# Fitting a helical minibinder to a NUDIX hydrolase

A protein surface made of exposed hydrophobic side chains poses a problem of fit. A partner must cover them closely enough to exclude water, without burying polar groups that have nothing to bond to. The site studied here, on a NUDIX hydrolase from Nonomuraea, was such a surface: mostly aromatic and aliphatic residues on strands and loops, with a few polar ones among them.

Target sequence: MSTPEPFRPHVGVHLILIEAGRVLLLLRANTGFADGSWSVPGGCLDASETLPEGAAREAREELGIVIDPADLTFAGLCHHADPDGQARIGVFFAATRWVGEPVNAEPAKCDKIDWFALDDLPDDVVTYIRTGIDAYQHDQAFSLDGWQAQHIA

Starting binder, 68 residues: SVNRAQNQAMLELLQAYLDRGGELMPLDELIELAKEIGAKRGVELTEERAREVAQLFRNIIEHIEAHQ

In silico complex, binder last:
Amino acid sequence: MSTPEPFRPHVGVHLILIEAGRVLLLLRANTGFADGSWSVPGGCLDASETLPEGAAREAREELGIVIDPADLTFAGLCHHADPDGQARIGVFFAATRWVGEPVNAEPAKCDKIDWFALDDLPDDVVTYIRTGIDAYQHDQAFSLDGWQAQHIA
Amino acid sequence: SVNRAQNQAMLELLQAYLDRGGELMPLDELIELAKEIGAKRGVELTEERAREVAQLFRNIIEHIEAHQ
Repeated sequence: MSTPEPFRPHVGVHLILIEAGRVLLLLRANTGFADGSWSVPGGCLDASETLPEGAAREAREELGIVIDPADLTFAGLCHHADPDGQARIGVFFAATRWVGEPVNAEPAKCDKIDWFALDDLPDDVVTYIRTGIDAYQHDQAFSLDGWQAQHIA
Repeated sequence: SVNRAQNQAMLELLQAYLDRGGELMPLDELIELAKEIGAKRGVELTEERAREVAQLFRNIIEHIEAHQ
């Protein structure tokens, strides 16, 4: 009997950038998913990079800032089902220091960026992103999102 | 904020799991890896804390693998 096939989830990296009690959000556009909702900077982990390296790369690509991977703090892991039913692991990092001022560096996929107080996030945040920020605020290393939809039948 | 040593070990255990192609090590091996991670990064992980981190990590991965 062969061993079970290895589990190979899609891995995303996400950045909770904090300045003066505010978190940086970006408004999704033309991505094909949750467009018109607020998210955090982030994206898929590339081959041949570590989790902190991927998070730092996304910060540069999406915001034009440089974050030393050593300045990223693990903020939790969210296991979530996206709207297409695909399971993903979202790895969240927090950072309070970087070089440069954030700008909207990918305007084709982002309408704007803005800072929101952590206790006053907009109503329309992507659900697993809100779950990840909430977990970070409550020191929860693990969270789930979207699995109720998988149980509909 | 959570214990920095605990968070760093959790992150690096996850990184190791991904680097191994999604192969979850036995608990005893996770404990030893957590201790190695702590030592390399100058963080304090006693035997008891390394076991706690390894058990938490294992439980998380087993849950993830069960809910694909």

All structures and outcomes below were computed, and none was measured by experiment.

In the starting model, binder helix 1 lay across target L51 and F74, while helix 3 covered target F7, H79 and F142. Each round applied edits to the binder's baseline, meaning the best design up to that point.

## 1. L11H, I64T and H67Q

Binder L11, in helix 1, packed against target L51, F74 and F93. Binder I64, in helix 3, met target F7, H79, I89 and F142, while H67, in the binder's tail, only grazed target H79 and W147.

The predicted interface was far worse than the baseline's, and the edits were dropped. No reliable binding pose emerged. Making two well-packed hydrophobic positions polar probably cost too much, although the edits could not be judged separately.

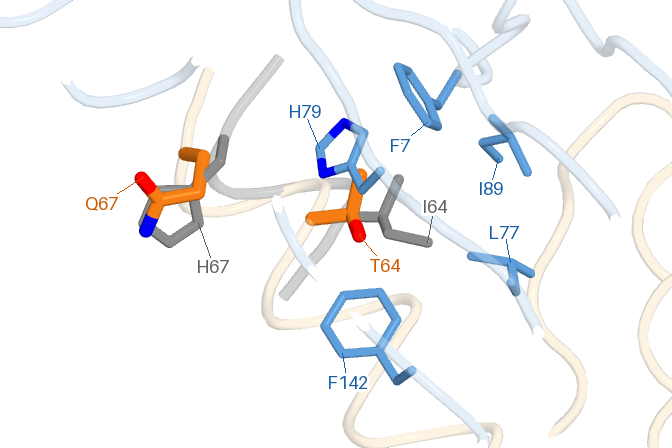
I64T and H67Q laid onto the baseline pose near target F7, H79, I89 and F142, with old side chains gray, new ones orange and target residues blue. Throughout, dashed lines are the polar contacts of just the one model drawn; the text follows the consensus of the predictions, so the two can differ.

## 2. L18N, H63F and Q68L

Binder L18, in helix 1, rested on target V11 and L51. Binder H63, in helix 3, touched target F142 and L144, and the terminal Q68 touched target F7.

In the prediction, this set seemed to hurt binding badly, and it was discarded. The model could not place the binder with confidence. One plausible cause was N18, whose amide would give up water for a nonpolar patch offering little hydrogen bonding in return.

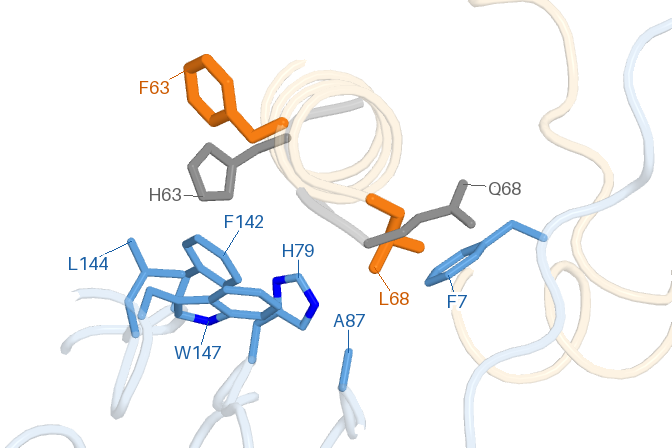
H63F and Q68L laid onto the baseline pose near target F7, F142 and L144.

## 3. S1A, M10A and L14T

Binder S1 had no lasting contact. In helix 1, M10 lay on target F74, and L14 reached target L51, L77 and V91.

Incorporating these edits was predicted to reduce affinity sharply, so the baseline stood. No dependable pose was found. Alanine and threonine are shorter than the residues they replaced and may have left the hydrophobic surface poorly covered.

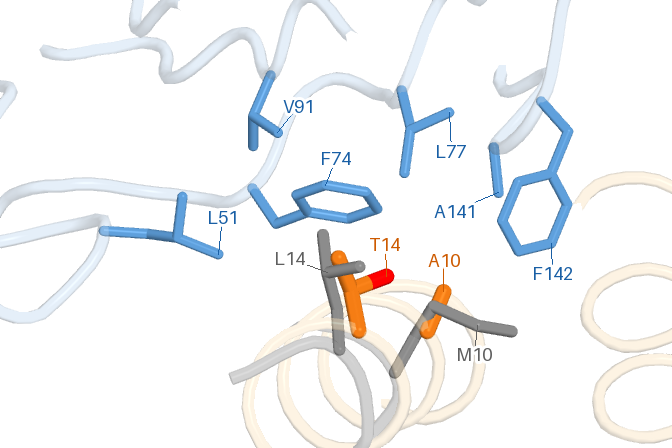
L14T and M10A with target L51, F74, L77 and V91.

## 4. H67M

Binder H67 made only glancing contact with target H79 and W147.

The variant was modelled to engage the target about as strongly as the baseline did, and it was not adopted. M67 packed against target H79, L144 and W147, but binder H63 lost its contact with L144. The methionine may have partly displaced a neighbour's packing, leaving little net gain.

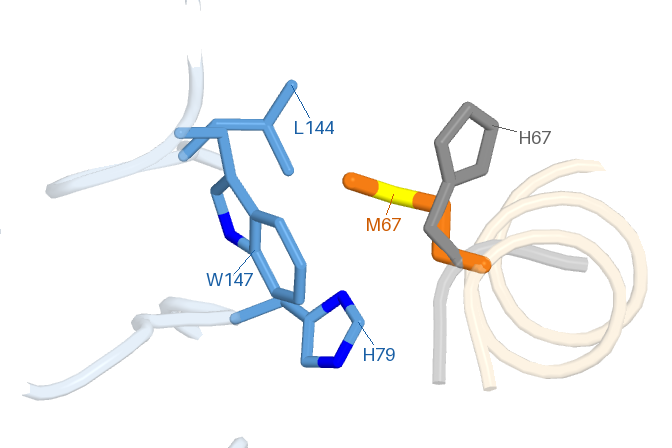
H67M with target H79, L144 and W147.

## 5. L18M, G22V and H63E

Binder L18 covered target V11 and L51, the loop residue G22 brushed target F7, and H63 lay against target F142 and L144.

The computed interface came out far worse than the baseline's, and the set was rejected. The pose was too uncertain to read. A carboxylate beside phenylalanine and leucine was a likely liability, but the new shape at 18 or the loss of glycine's flexibility could also have contributed.

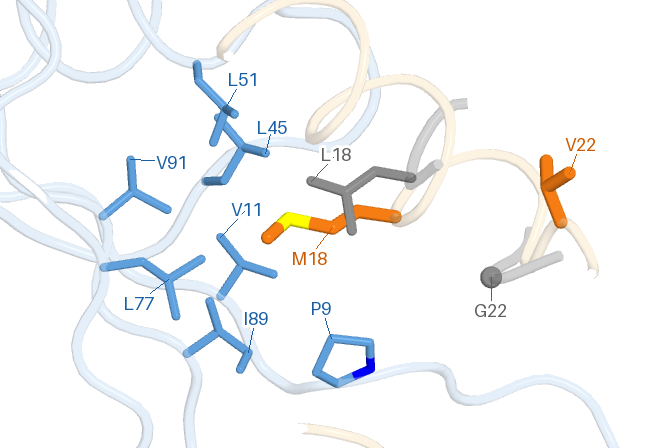
L18M and G22V with target P9, V11, L45 and L51.

## 6. N7R

Binder N7, in helix 1, packed against target F74.

The edit seemed to help predicted binding, and the variant became the baseline. R7 formed a salt bridge with target D139. As the only edit, it earned the credit, probably because arginine supplied both the reach and the positive charge to pair with this loop aspartate.

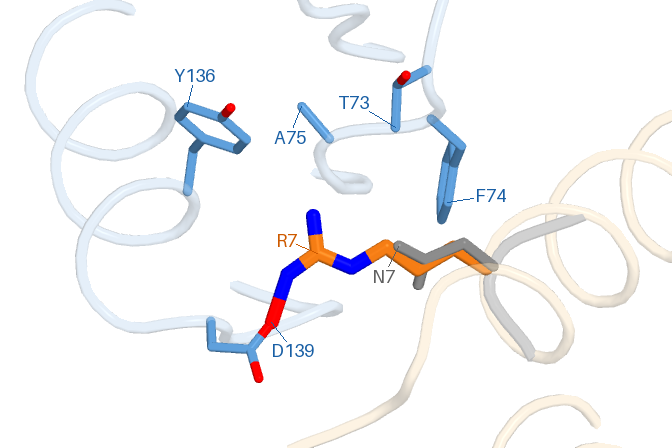
N7R with target F74 and D139.

## 7. R4S

Binder R4, early in helix 1, hydrogen-bonded to target T73.

Incorporating serine was expected to leave affinity about the same, and the baseline kept R4. S4 made no steady contact. The lost hydrogen bond apparently contributed little, as is common where water can readily substitute.

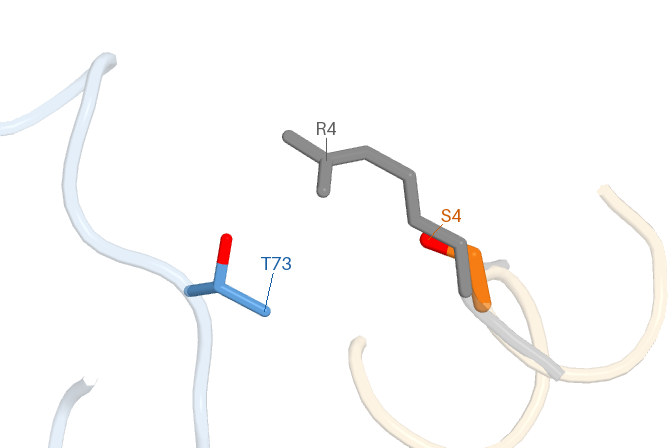
R4S with target T73.

## 8. N3R, R4A and I37V

Binder N3, in helix 1, and I37, in helix 2, had no persistent target contacts. R4 held its hydrogen bond to target T73.

This variant was predicted to engage the target more strongly than the baseline did, and all three edits were carried forward. R3 formed its own salt bridge with target D139, while A4 and V37 made no steady contact. Sitting one helical turn from binder R7, the new arginine was the likeliest source of the gain, though it was not tested alone.

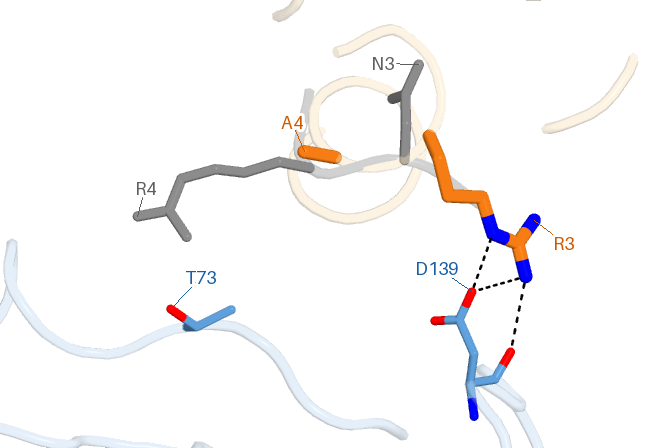
N3R and R4A with target T73 and D139.

## 9. L11I, G21L and Q68L

Binder L11 sat among target L51, F74 and F93. The binder's loop residue G21 skimmed target P6 and F7, and Q68 packed on F7.

The predicted interface was worse than the baseline's, so the edits were set aside. I11 kept target F74 and F93 but exchanged L51 for P52. Binder L21 only grazed target F7, L68 still packed on it, and binder I60 and I64 gained target L77. Isoleucine branches closer to the backbone than leucine and may have fitted less well, although the contacts did not clearly explain the decline.

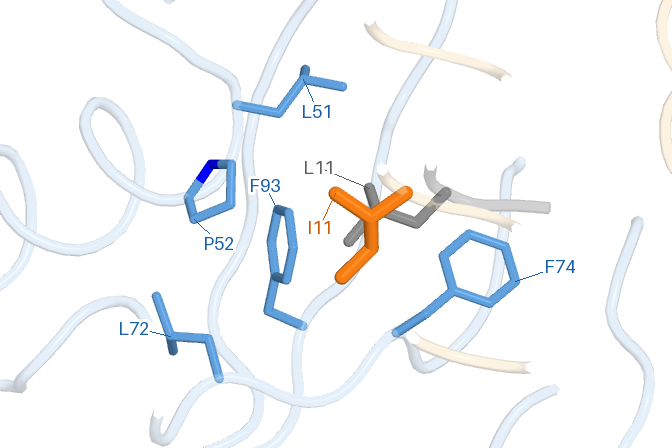
L11I with target L51, P52, F74 and F93.

## 10. L13M, E23R and H63F

Binder L13, in helix 1, and E23, in a loop, had no regular contact with the target. H63 touched target F142 and L144.

Together the edits seemed to help binding in the model, giving a new baseline. F63 kept both partners, R23 grazed target P6, and M13 still had no steady contact. Binder R7 and M10 gained target A141, while binder H67 lost target W147.

Phenylalanine plausibly suited its nonpolar neighbours better than histidine, but the gain belonged to the whole set. H63F had also been in the rejected set of round 2, where the accompanying edits may have masked any benefit.

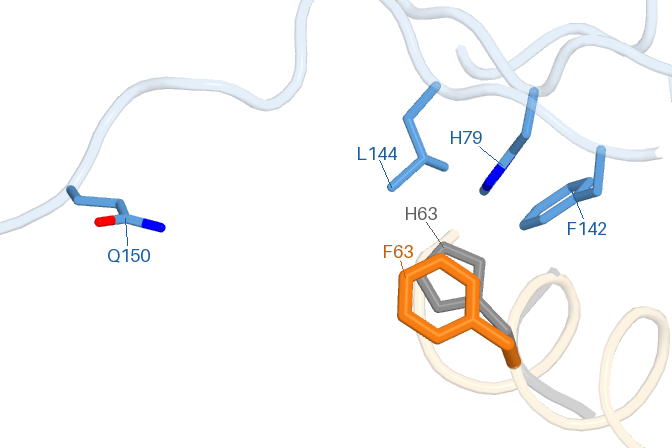
H63F with target H79, F142 and L144.

## 11. R7K, L14Q and E65N

Binder R7 now packed on target F74 and A141, and it held target D139 through a salt bridge and a hydrogen bond to the backbone. Binder L14 touched target L51 and V91, and E65, in helix 3, lay against target F7.

These edits were expected to reduce affinity greatly and were not kept. No trustworthy pose resulted. Lysine preserved the charge but offered fewer hydrogen-bonding options, and glutamine brought an amide into a hydrophobic patch. Either could have been costly.

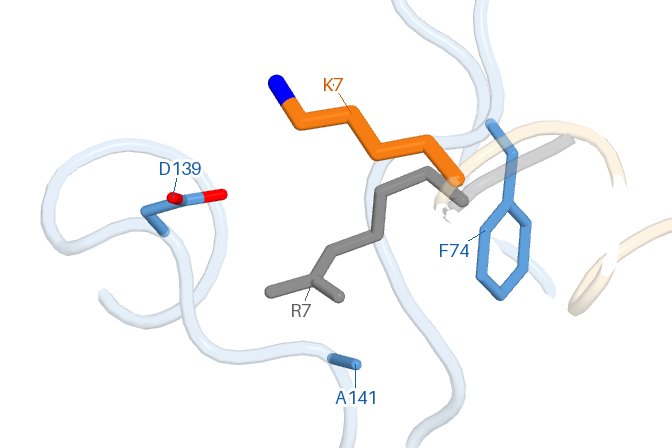
R7K laid onto the baseline pose with target F74, D139 and A141.

## 12. R3K, L14M and E65P

Binder R3 paired with target D139, L14 packed on target L51 and V91, and E65 rested on target F7.

The variant was computed to engage the target far less strongly than the baseline did, and it was dropped. The pose shifted. K3 kept the salt bridge, M14 touched target V11, L51, L77 and I89, and P65 met target W147. Other contacts formed too, but binder R7 lost target F74, binder Y17 lost target F7, and binder F63 lost target F142.

Proline, which lacks a backbone NH, may have distorted the end of helix 3. Whatever moved the binder, its new contacts apparently did not make up for the lost aromatic packing.

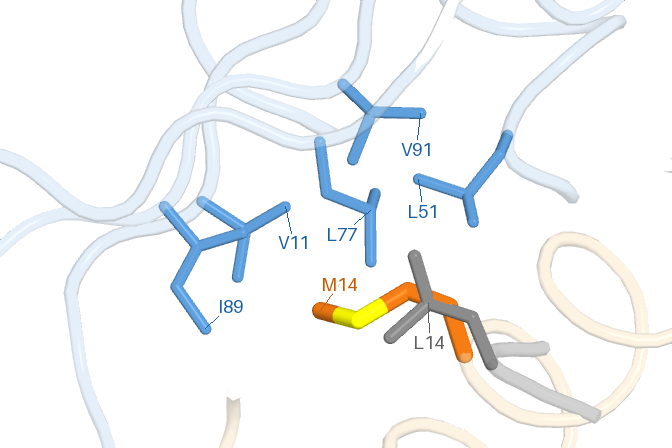
L14M with target V11, L51, L77, I89 and V91.

## 13. L11I, I60L and Q68M

Binder L11 contacted target L51, F74 and F93. Binder I60, in helix 3, packed on target F142, and Q68 on target F7.

The modelled interface was far worse than the baseline's, which stayed in place. There was no credible pose to inspect. L11I had now appeared in two losing sets, suggesting that shape mattered as well as hydrophobicity, though the other edits remained suspects.

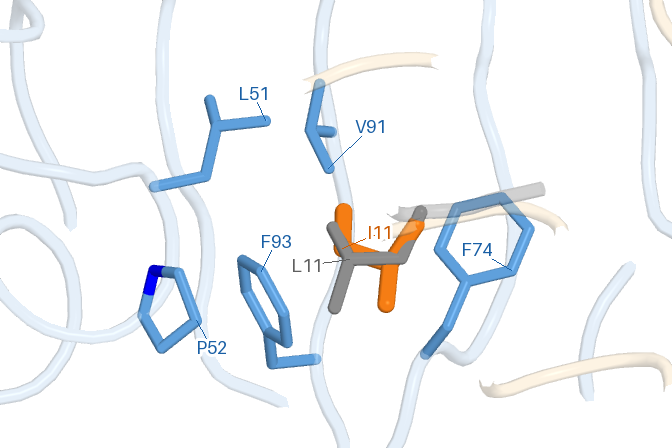
L11I with target L51, P52, F74 and F93.

## 14. R3E, L18E and E65L

Binder R3 bridged to target D139, L18 covered target V11 and L51, and E65 touched target F7.

The set seemed to hurt predicted binding severely and was abandoned. The binder found no convincing placement. E3 would be expected to repel the target aspartate, and E18 would press a charge against nonpolar side chains.

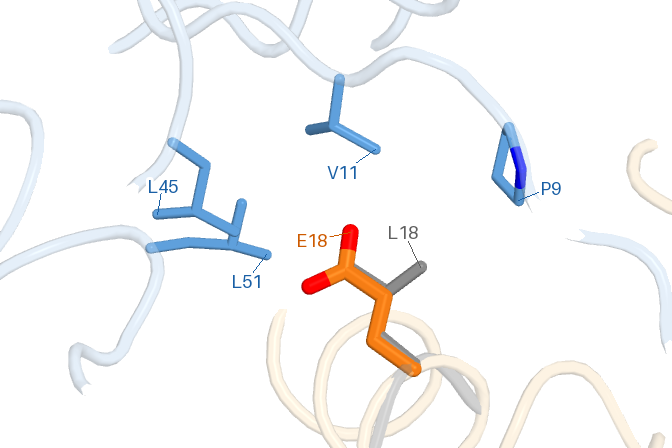
L18E laid onto the baseline pose with target P9, V11, L45 and L51.

## 15. Q15N

Binder Q15, in helix 1, packed on target T50 and L51 and hydrogen-bonded to the L51 backbone.

Incorporating asparagine was predicted to reduce affinity by a large margin, so Q15 stayed. N15 retained the hydrogen bond and the packing on target L51 but lost T50, while binder H67 regained target W147. Glutamine's extra methylene probably allowed it to bond and pack comfortably at once, although this small change in contacts hardly accounted for so large a drop.

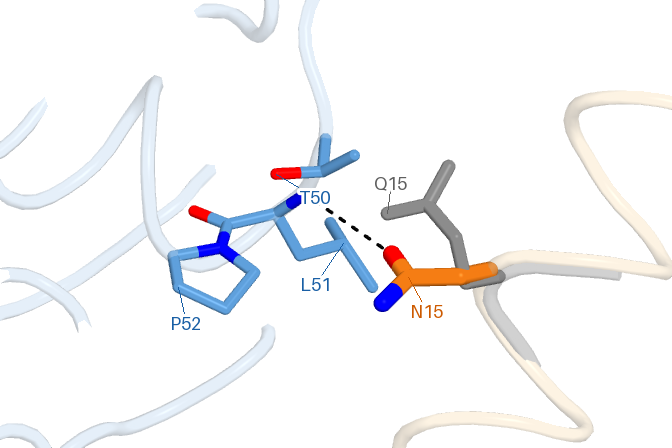
Q15N with target T50, L51 and P52.

## 16. L11F, Y17E and R23D

Binder L11 packed among target L51, F74 and F93. Binder Y17, in helix 1, lay on target F7, and R23 brushed target P6.

The variant was predicted to engage the target much less strongly than the baseline did, and it was rejected. F11 kept its partners and added target P52, E17 still touched target F7, and D23 had no steady contact. Binder L18, I61 and F63 gained target P9, F7 and H79 respectively, but F63 lost target F142 and Q68 lost target F7. The bulkier ring at 11 may have disturbed the fit, and glutamate was probably a poorer partner for an aromatic ring than tyrosine.

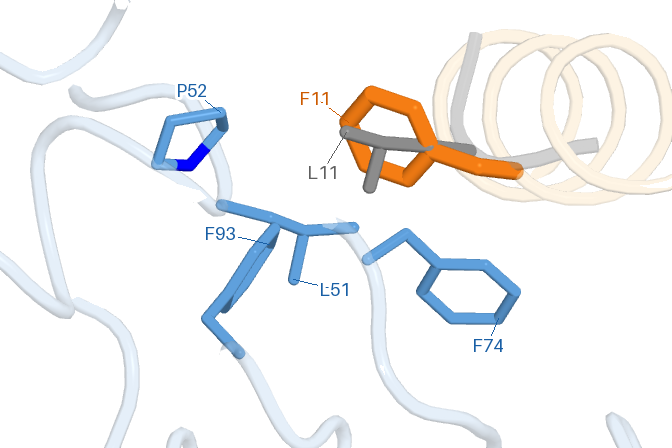
L11F with target L51, P52, F74 and F93.

## What the target wants from a binder

The best design came from round 10 and carried N3R, R4A, N7R, L13M, E23R, I37V and H63F. Its modelled interface was confident, and its predicted binding was far better than that of the start.

Final binder: SVRAAQRQAMLEMLQAYLDRGGRLMPLDELIELAKEVGAKRGVELTEERAREVAQLFRNIIEFIEAHQ

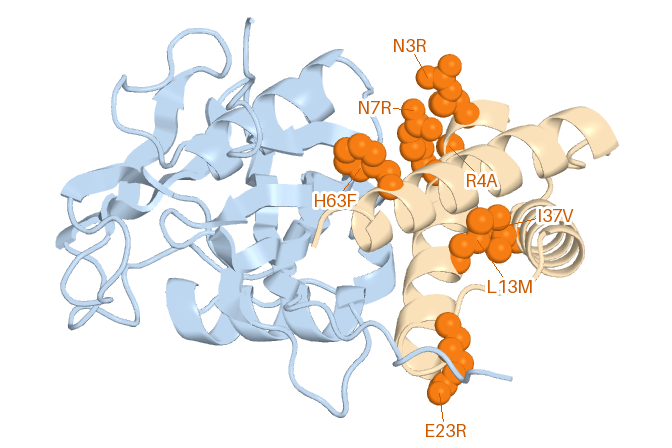
The final complex, with the target pale blue, the binder pale orange and side chains that differ from the start as orange spheres.

The predictions favored a closely fitted hydrophobic face on binder helix 1, with M10 on target F74 and A141, and L11, L14 and L18 around target L51. Every set that replaced one of these leucines lost ground, even with a nonpolar substitute, though none of those edits was tested alone. On helix 3, the favored design used nonpolar I60, F63 and I64 to cover target F142. Binder Y17, I64, E65 and Q68 surrounded target F7.

Among polar contacts, the predictions favored arginine at binder position 7, and probably at 3, to pair with target D139. They also favored glutamine over the shorter asparagine at 15, beside target T50 and L51. The hydrogen bond from binder position 4 and extra packing from 67 made little predicted difference.

The patterns to avoid, as inferred mostly from combined edits, were small or polar residues in place of the packed leucines and I64, negative charge near target D139 or the hydrophobic patches, and proline in helix 3.